Binding the penicillinase repressor with a two-helix minibinder

The starting design is a 67-residue minibinder that lays two helices against a mostly helical surface of the bacterial penicillinase repressor. All structures and binding effects described here are computed predictions, not experimental findings.

Target sequence: MANKQVEISMAEWDVMNIIWGKKSVSANEIVVEIQKYKEVSDKTIRTLITRLYKKEIIKRYKSENIYFYSSNIKEDDIKMKTAKTFLNKLYGGDMKSLVLNFAKNEELNNKEIEELRDILNDISKK

Starting binder sequence: SIKERLVRAVVAAFSEYQDQLREAIRKGEEGDEEAREEAKYLANNGERIAQRRIIRALLRLLRRLRQ

Predicted structure:
């Protein structure tokens, strides 16, 4: 069984973008870079970093009493796994939550969502 | 396979969002005020924007395969 899929949230993805861009970076620097463009608290960002570390998606080392973080995973690998997880939710029937979210925010109309479901069902039969 | 093509379409759509965000951030840091505002918009609405692009990319591919 083992955990073979790495899944990260969109908020965690923002943290990874900073880490991949800088190779090795402190938590303070991650907070500063994200807050330039995103309305999120320091506490929230630090929680995201801790979650990524506990998931072993990032690693850390201590230098001069400061932790520096780097990636354990290549960006392309995580993109592939994220795409597979997203598609599994569509095939596995988690479309209800996606449909409700898109309909609520008016991002897709009901006809587009039904078309997607119908086509996915047709392909699944083959 | 069809599944592999769907995976690649999702990856491409998500990468397009990431490239746009990274480019807007870069231009904003160079002083482009419109890019700075775009970066804020993209960053603060990323889940919605990325998911919409992914769904639309899947629809385009699936419509072609249905023929």

The binder's first helix runs past target Leu87, Lys79 and Trp13 toward Tyr37. Its second helix returns from there across target Phe86 and Phe102, ending beside Leu116 and Ile119. Each variant is made from the best design so far, called the reference, and compared with it. Changes always refer to binder residues.

If we introduce L6P/Q51M/L62F, the prediction is tighter binding. In the second helix, Met51 keeps the glutamine's contact with target Phe102 and adds Phe86, plausibly because a nonpolar side chain suits these aromatic rings. Binder Phe62 stays on target Ile119 but trades Leu120 for Ile123. Pro6, early in the first helix where proline is more easily accommodated, still touches target Leu87. No single change can be credited, and all three enter the reference.

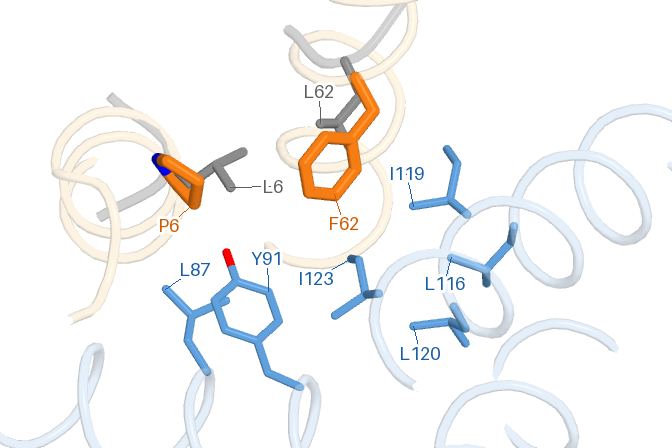
L62F and L6P near target Leu87, Ile119 and Ile123, with old side chains gray, new ones orange and target residues blue. These views use one predicted model apiece and draw its polar contacts as dashes; a bond that most other predictions lack is treated as absent in the text.

Versus the reference, the A43M variant is predicted to be the stronger binder. In the reference, this second-helix alanine touches only target Lys38, whereas methionine also reaches Asp14 and Tyr37. The longer, flexible side chain probably fills space that alanine leaves open, although neighbouring binder Asn44 loses its contact with target Lys38. Met43 is carried forward.

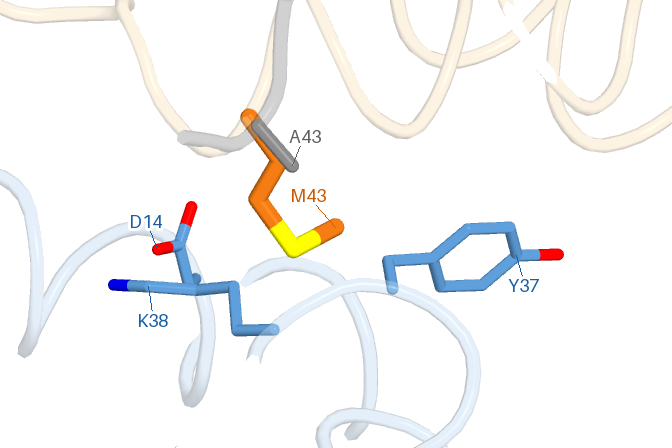
A43M beside target Asp14, Tyr37 and Lys38.

The modelled interface for F14I is likely about as good as that of the reference. Phe14, in the first helix, rests against target Met10, Trp13 and Lys79. Isoleucine keeps Lys79 and exchanges the other two for Thr82, suggesting that a smaller nonpolar side chain can do comparable work. The reference keeps Phe14.

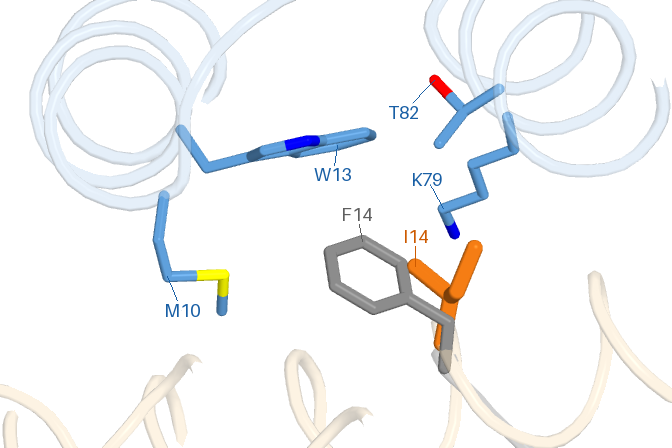
F14I among target Met10, Trp13, Lys79 and Thr82.

Under V7E, predicted affinity for the target holds steady. Both valine and glutamate at this first-helix position touch target Met80, Lys84 and Leu87. The carbon atoms of glutamate may supply the packing while its charged end stays in water. The change is not kept.

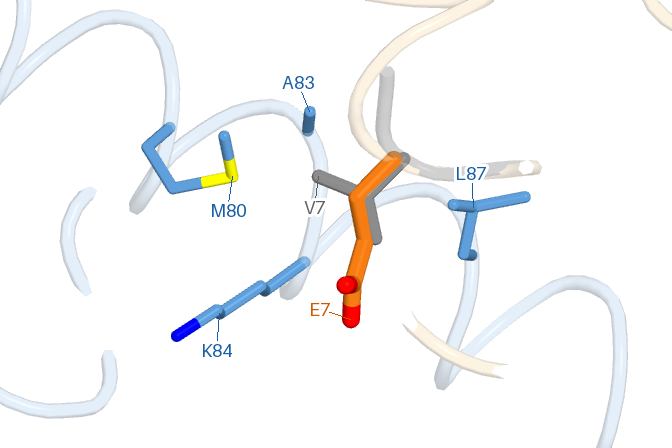
V7E facing target Met80, Ala83, Lys84 and Leu87.

If we introduce R66K, we can expect much the same binding. Near the end of the second helix, Arg66 forms a salt bridge with target Asp122, while lysine finds no lasting partner. An exposed ion pair often contributes little because water competes for both charges, which may be the case here. Arg66 stays.

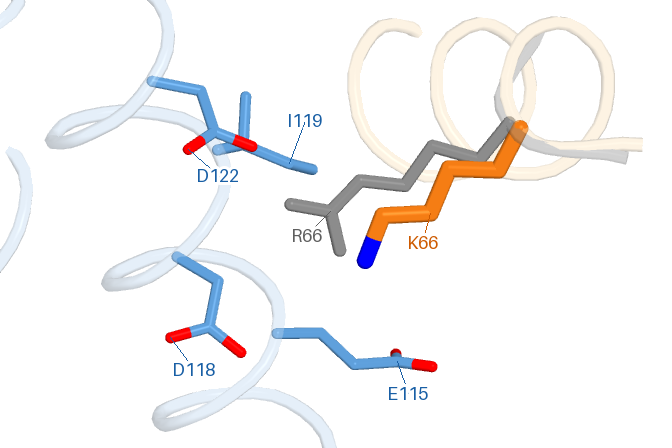
R66K near target Glu115, Asp118, Ile119 and Asp122.

Compared with the reference, V7Y/I25W/I55T is predicted to be the weaker binder. Tyr7 keeps the valine's partners, and Trp25, also in the first helix, adds target Asn17 and Ile18 to its Tyr37 contact. In the second helix, Thr55 retains target Phe102 but trades Val99 for Leu108. Placing a smaller, polar side chain in this hydrophobic patch is a plausible cost, though the three effects cannot be separated. None of the changes is kept.

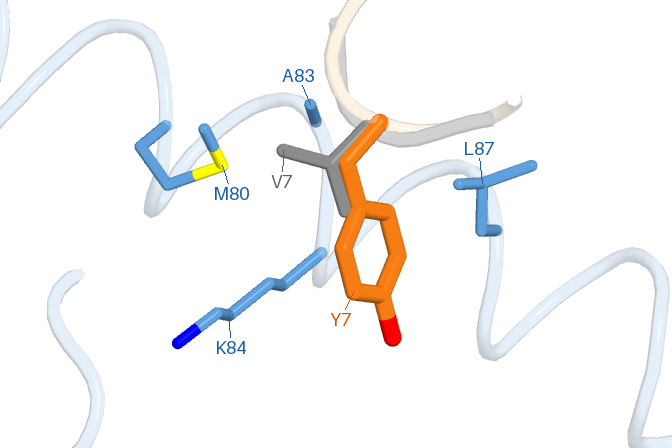
V7Y beside target Met80, Ala83, Lys84 and Leu87.

For Q18N, the computed interface is likely on a par with the reference. The shorter amide preserves the hydrogen bond from the first helix to target Asn17 and also lies against Asn17 and Lys79. Binder Ile2 gains contacts with target Leu87, Asn88 and Tyr91, so additional contacts do not necessarily improve a prediction. Gln18 remains.

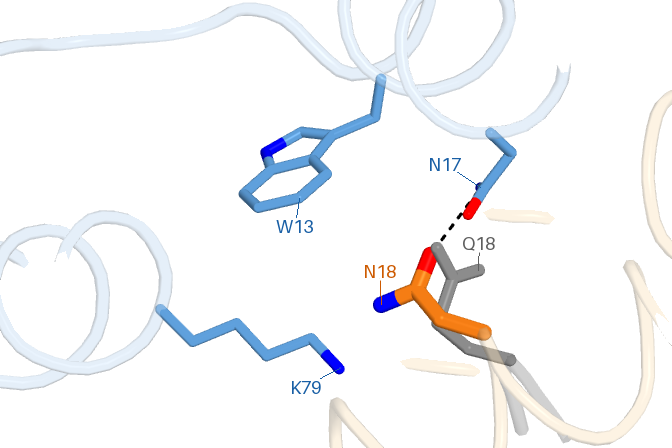
Q18N with target Trp13, Asn17 and Lys79.

Under P6I/S15N/I55V, predicted affinity goes down. Ile6 keeps target Leu87 and adds Ile123. Asn15, in the first helix, touches target Lys79 but loses the serine's hydrogen bond to it, and Val55 leaves target Val99 and Phe102 for Leu116. Binder Val11 and Phe14 also lose target Lys79, and binder Leu58 loses target Leu87. Shortening Ile55 again accompanies a setback, but either other change could contribute. The reference stands.

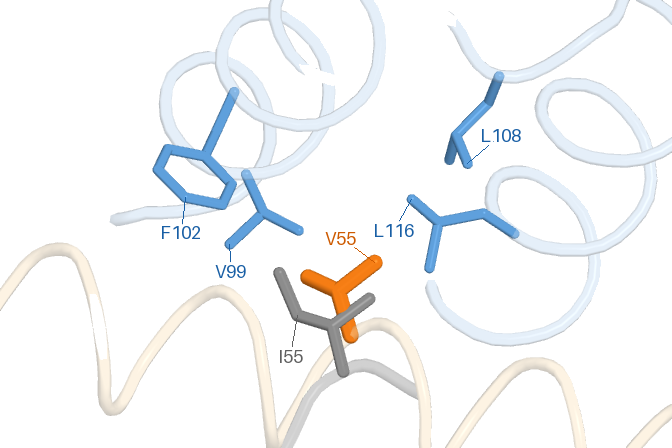
I55V among target Val99, Phe102, Leu108 and Leu116.

If we introduce V10E/R36Q/R56F, the prediction is far looser binding. The binder cannot be placed reliably on the target, so only the old contacts offer clues. First-helix Val10 sits against target Ala83, Phe86 and Leu87, where burying a carboxylate would probably be costly. In the second helix, phenylalanine cannot replace the salt bridge from Arg56 to target Glu112, while Arg36 only grazes target Tyr37. The cause remains uncertain, and the changes are dropped.

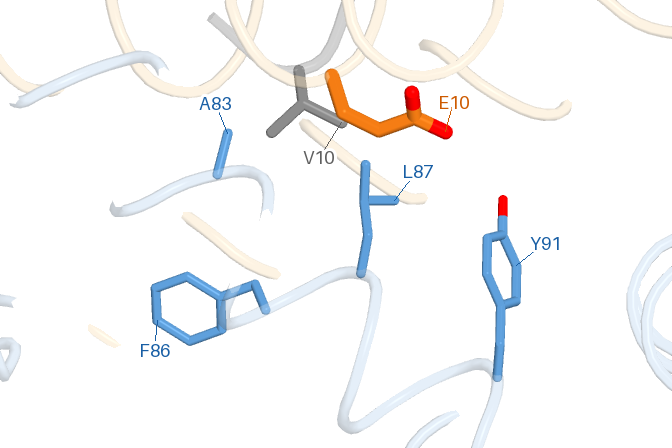
V10E with target Ala83, Phe86, Leu87 and Tyr91.

Versus the reference, K40W/R48Y/L59Y is expected to be about as good a binder. All three positions lie in the second helix. Trp40 stays against target Tyr37 and adds a hydrogen bond to its backbone. Tyr48 exchanges target Phe102 and Glu106 for Asn105. Tyr59 loses target Leu108, keeps Glu115 and Leu116, and hydrogen-bonds to Glu115. Gains and losses may cancel, or each may be small. The reference is unchanged.

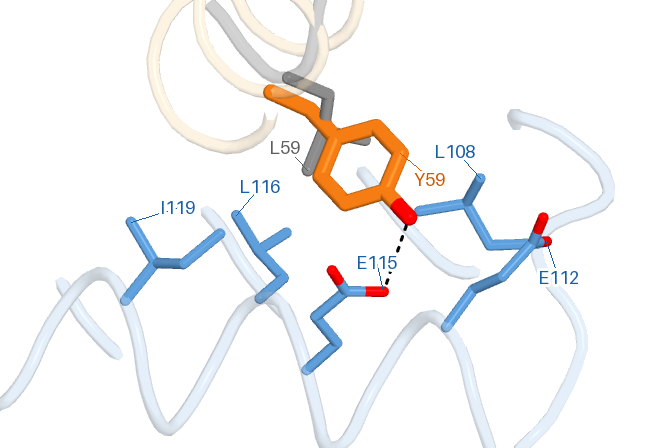
L59Y near target Leu108, Glu115 and Leu116.

The predicted interface for K3Q/R52E/L58E is far worse than that of the reference. In the second helix, Glu58 hydrogen-bonds to target Tyr91 but gives up the leucine's packing against Leu87. Glu52 still touches target Phe102 but loses the arginine's salt bridge to Glu107. Gln3, in the opening loop, loses only a glancing contact with target Tyr91. The likeliest explanations are a charge among hydrophobic residues at 58 and a charge reversal beside target glutamates at 52. Nothing is carried forward.

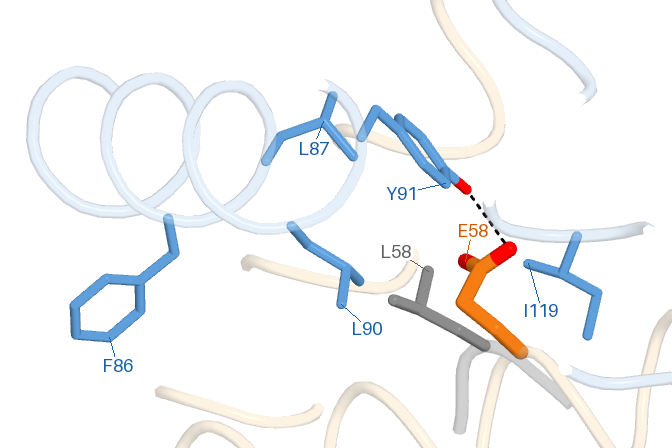
L58E among target Phe86, Leu87, Leu90 and Tyr91.

Under E38R, computed affinity stays about level. Neither side chain at this second-helix position makes lasting contact with the target, which probably explains why even a reversed charge matters so little. The reference keeps Glu38.

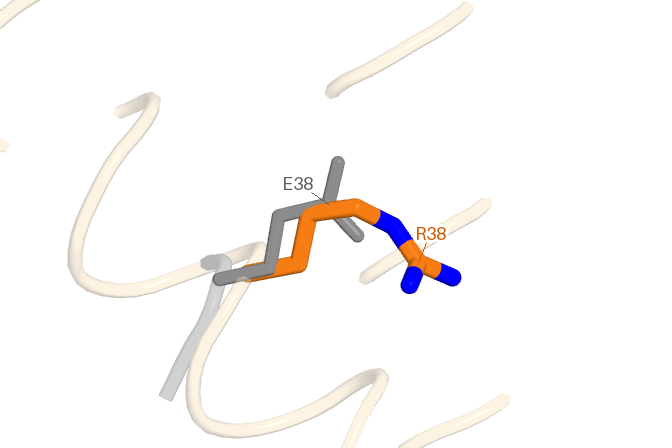
E38R, with no target residue close enough to be drawn.

If we introduce V7I, we can expect steady binding. Isoleucine meets the same target residues as valine: Met80, Lys84 and Leu87. Together with V7E, this suggests a tolerant position at the edge of the hydrophobic surface. Val7 stays.

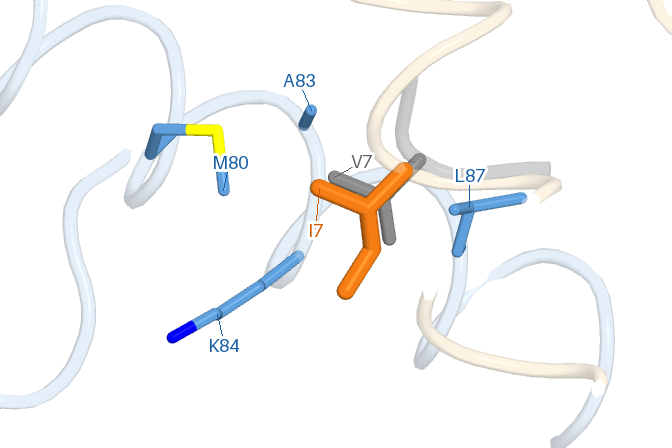
V7I facing target Met80, Ala83, Lys84 and Leu87.

Against the reference, E47L is modelled as a roughly equal binder. Both glutamate and leucine reach from the second helix to target Met10. Leucine looks like the more natural partner for methionine, but it gains no new contact, and the glutamate's carbon chain may already suffice. The change is not adopted.

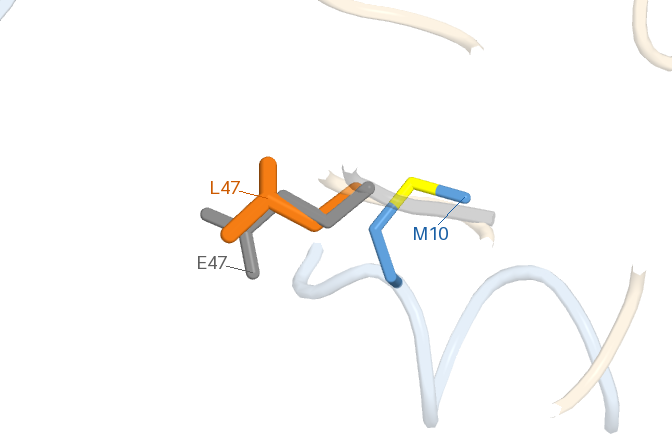
E47L beside target Met10.

For R5K/V10W/R36Y, the computed interface is likely better than that of the reference. Trp10 keeps target Ala83 and Phe86 and exchanges Leu87 for Thr82, while binder Ile2 settles against target Leu87, Asn88 and Tyr91. Where Arg36 only brushes target Tyr37, Tyr36 packs against it and hydrogen-bonds to the backbone of target Lys36. First-helix position 5 has no lasting target contact with either side chain. The new aromatic rings are therefore the likelier contributors, perhaps by covering more surface. All three changes enter the reference.

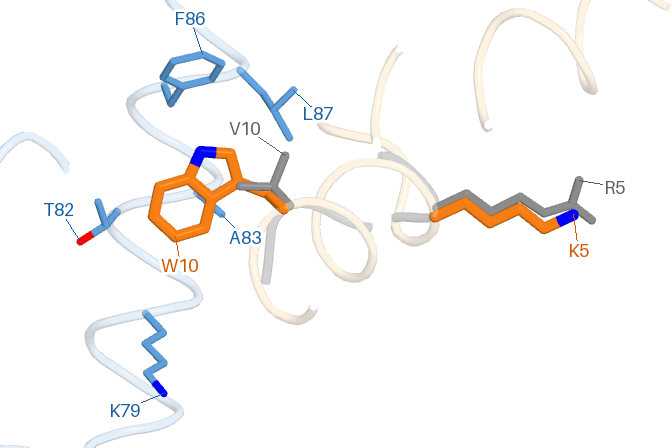
V10W and R5K, with target Thr82, Ala83, Phe86 and Leu87.

Under W10V/E29N/R64E, predicted affinity falls. Val10 returns to target Leu87 and loses Thr82. Late in the first helix, Asn29 removes a negative charge near target Glu33 and hydrogen-bonds to Glu33, Lys36 and Tyr37, which looks favorable. Second-helix position 64 has no lasting target contact before or after, and binder Arg56 shifts its salt bridge from target Glu107 to Glu112. The result fits a benefit from Trp10 without isolating it, and the changes are discarded.

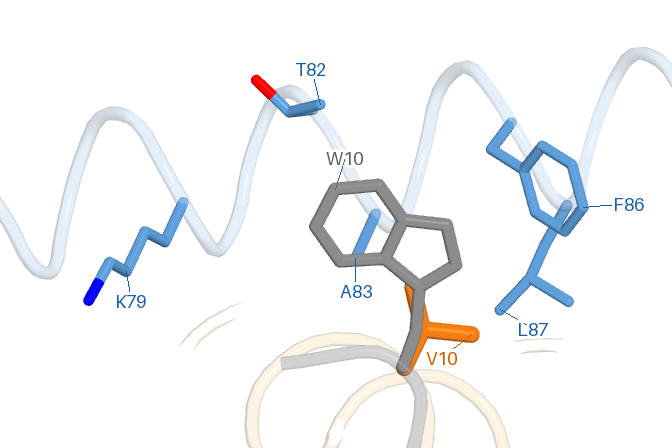
W10V beside target Thr82, Ala83, Phe86 and Leu87.

The best design overall carries R5K/L6P/V10W/R36Y/A43M/Q51M/L62F. It is predicted to bind far better than the starting design, and its interface is modelled with confidence.

Final binder sequence: SIKEKPVRAWVAAFSEYQDQLREAIRKGEEGDEEAYEEAKYLMNNGERIAMRRIIRALLRLFRRLRQ

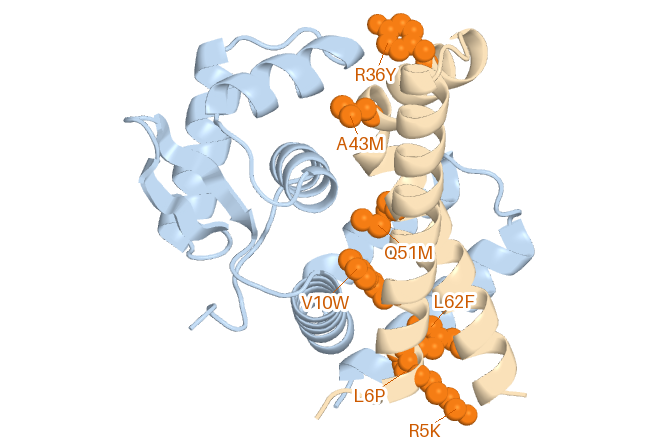
The whole final complex, with the target pale blue, the binder pale orange and side chains that differ from the start as orange spheres.

The predictions favor a binder that covers target Ala83, Phe86, Leu87, Val99 and Phe102 with substantial hydrophobic side chains, here Trp10, Met51, Ile55 and Leu58, with binder Phe62 extending that surface to target Ile119. Around target Tyr37, they favor a long nonpolar side chain at binder position 43, where methionine gives the only gain traced to a single change, and possibly tyrosine at 36. The best design also keeps Ser15 hydrogen-bonded to target Lys79, and Arg52 and Arg56 paired with the target's acidic Glu106 and Glu107 loop.

Binder positions 7, 14, 18, 38, 47 and 66 accept the single changes tried with little predicted effect. The predictions argue against glutamate at 10 or 58, a smaller or more polar residue at 55, and loss of positive charge at 52 or 56, although each of these cautions rests on variants with several changes at once.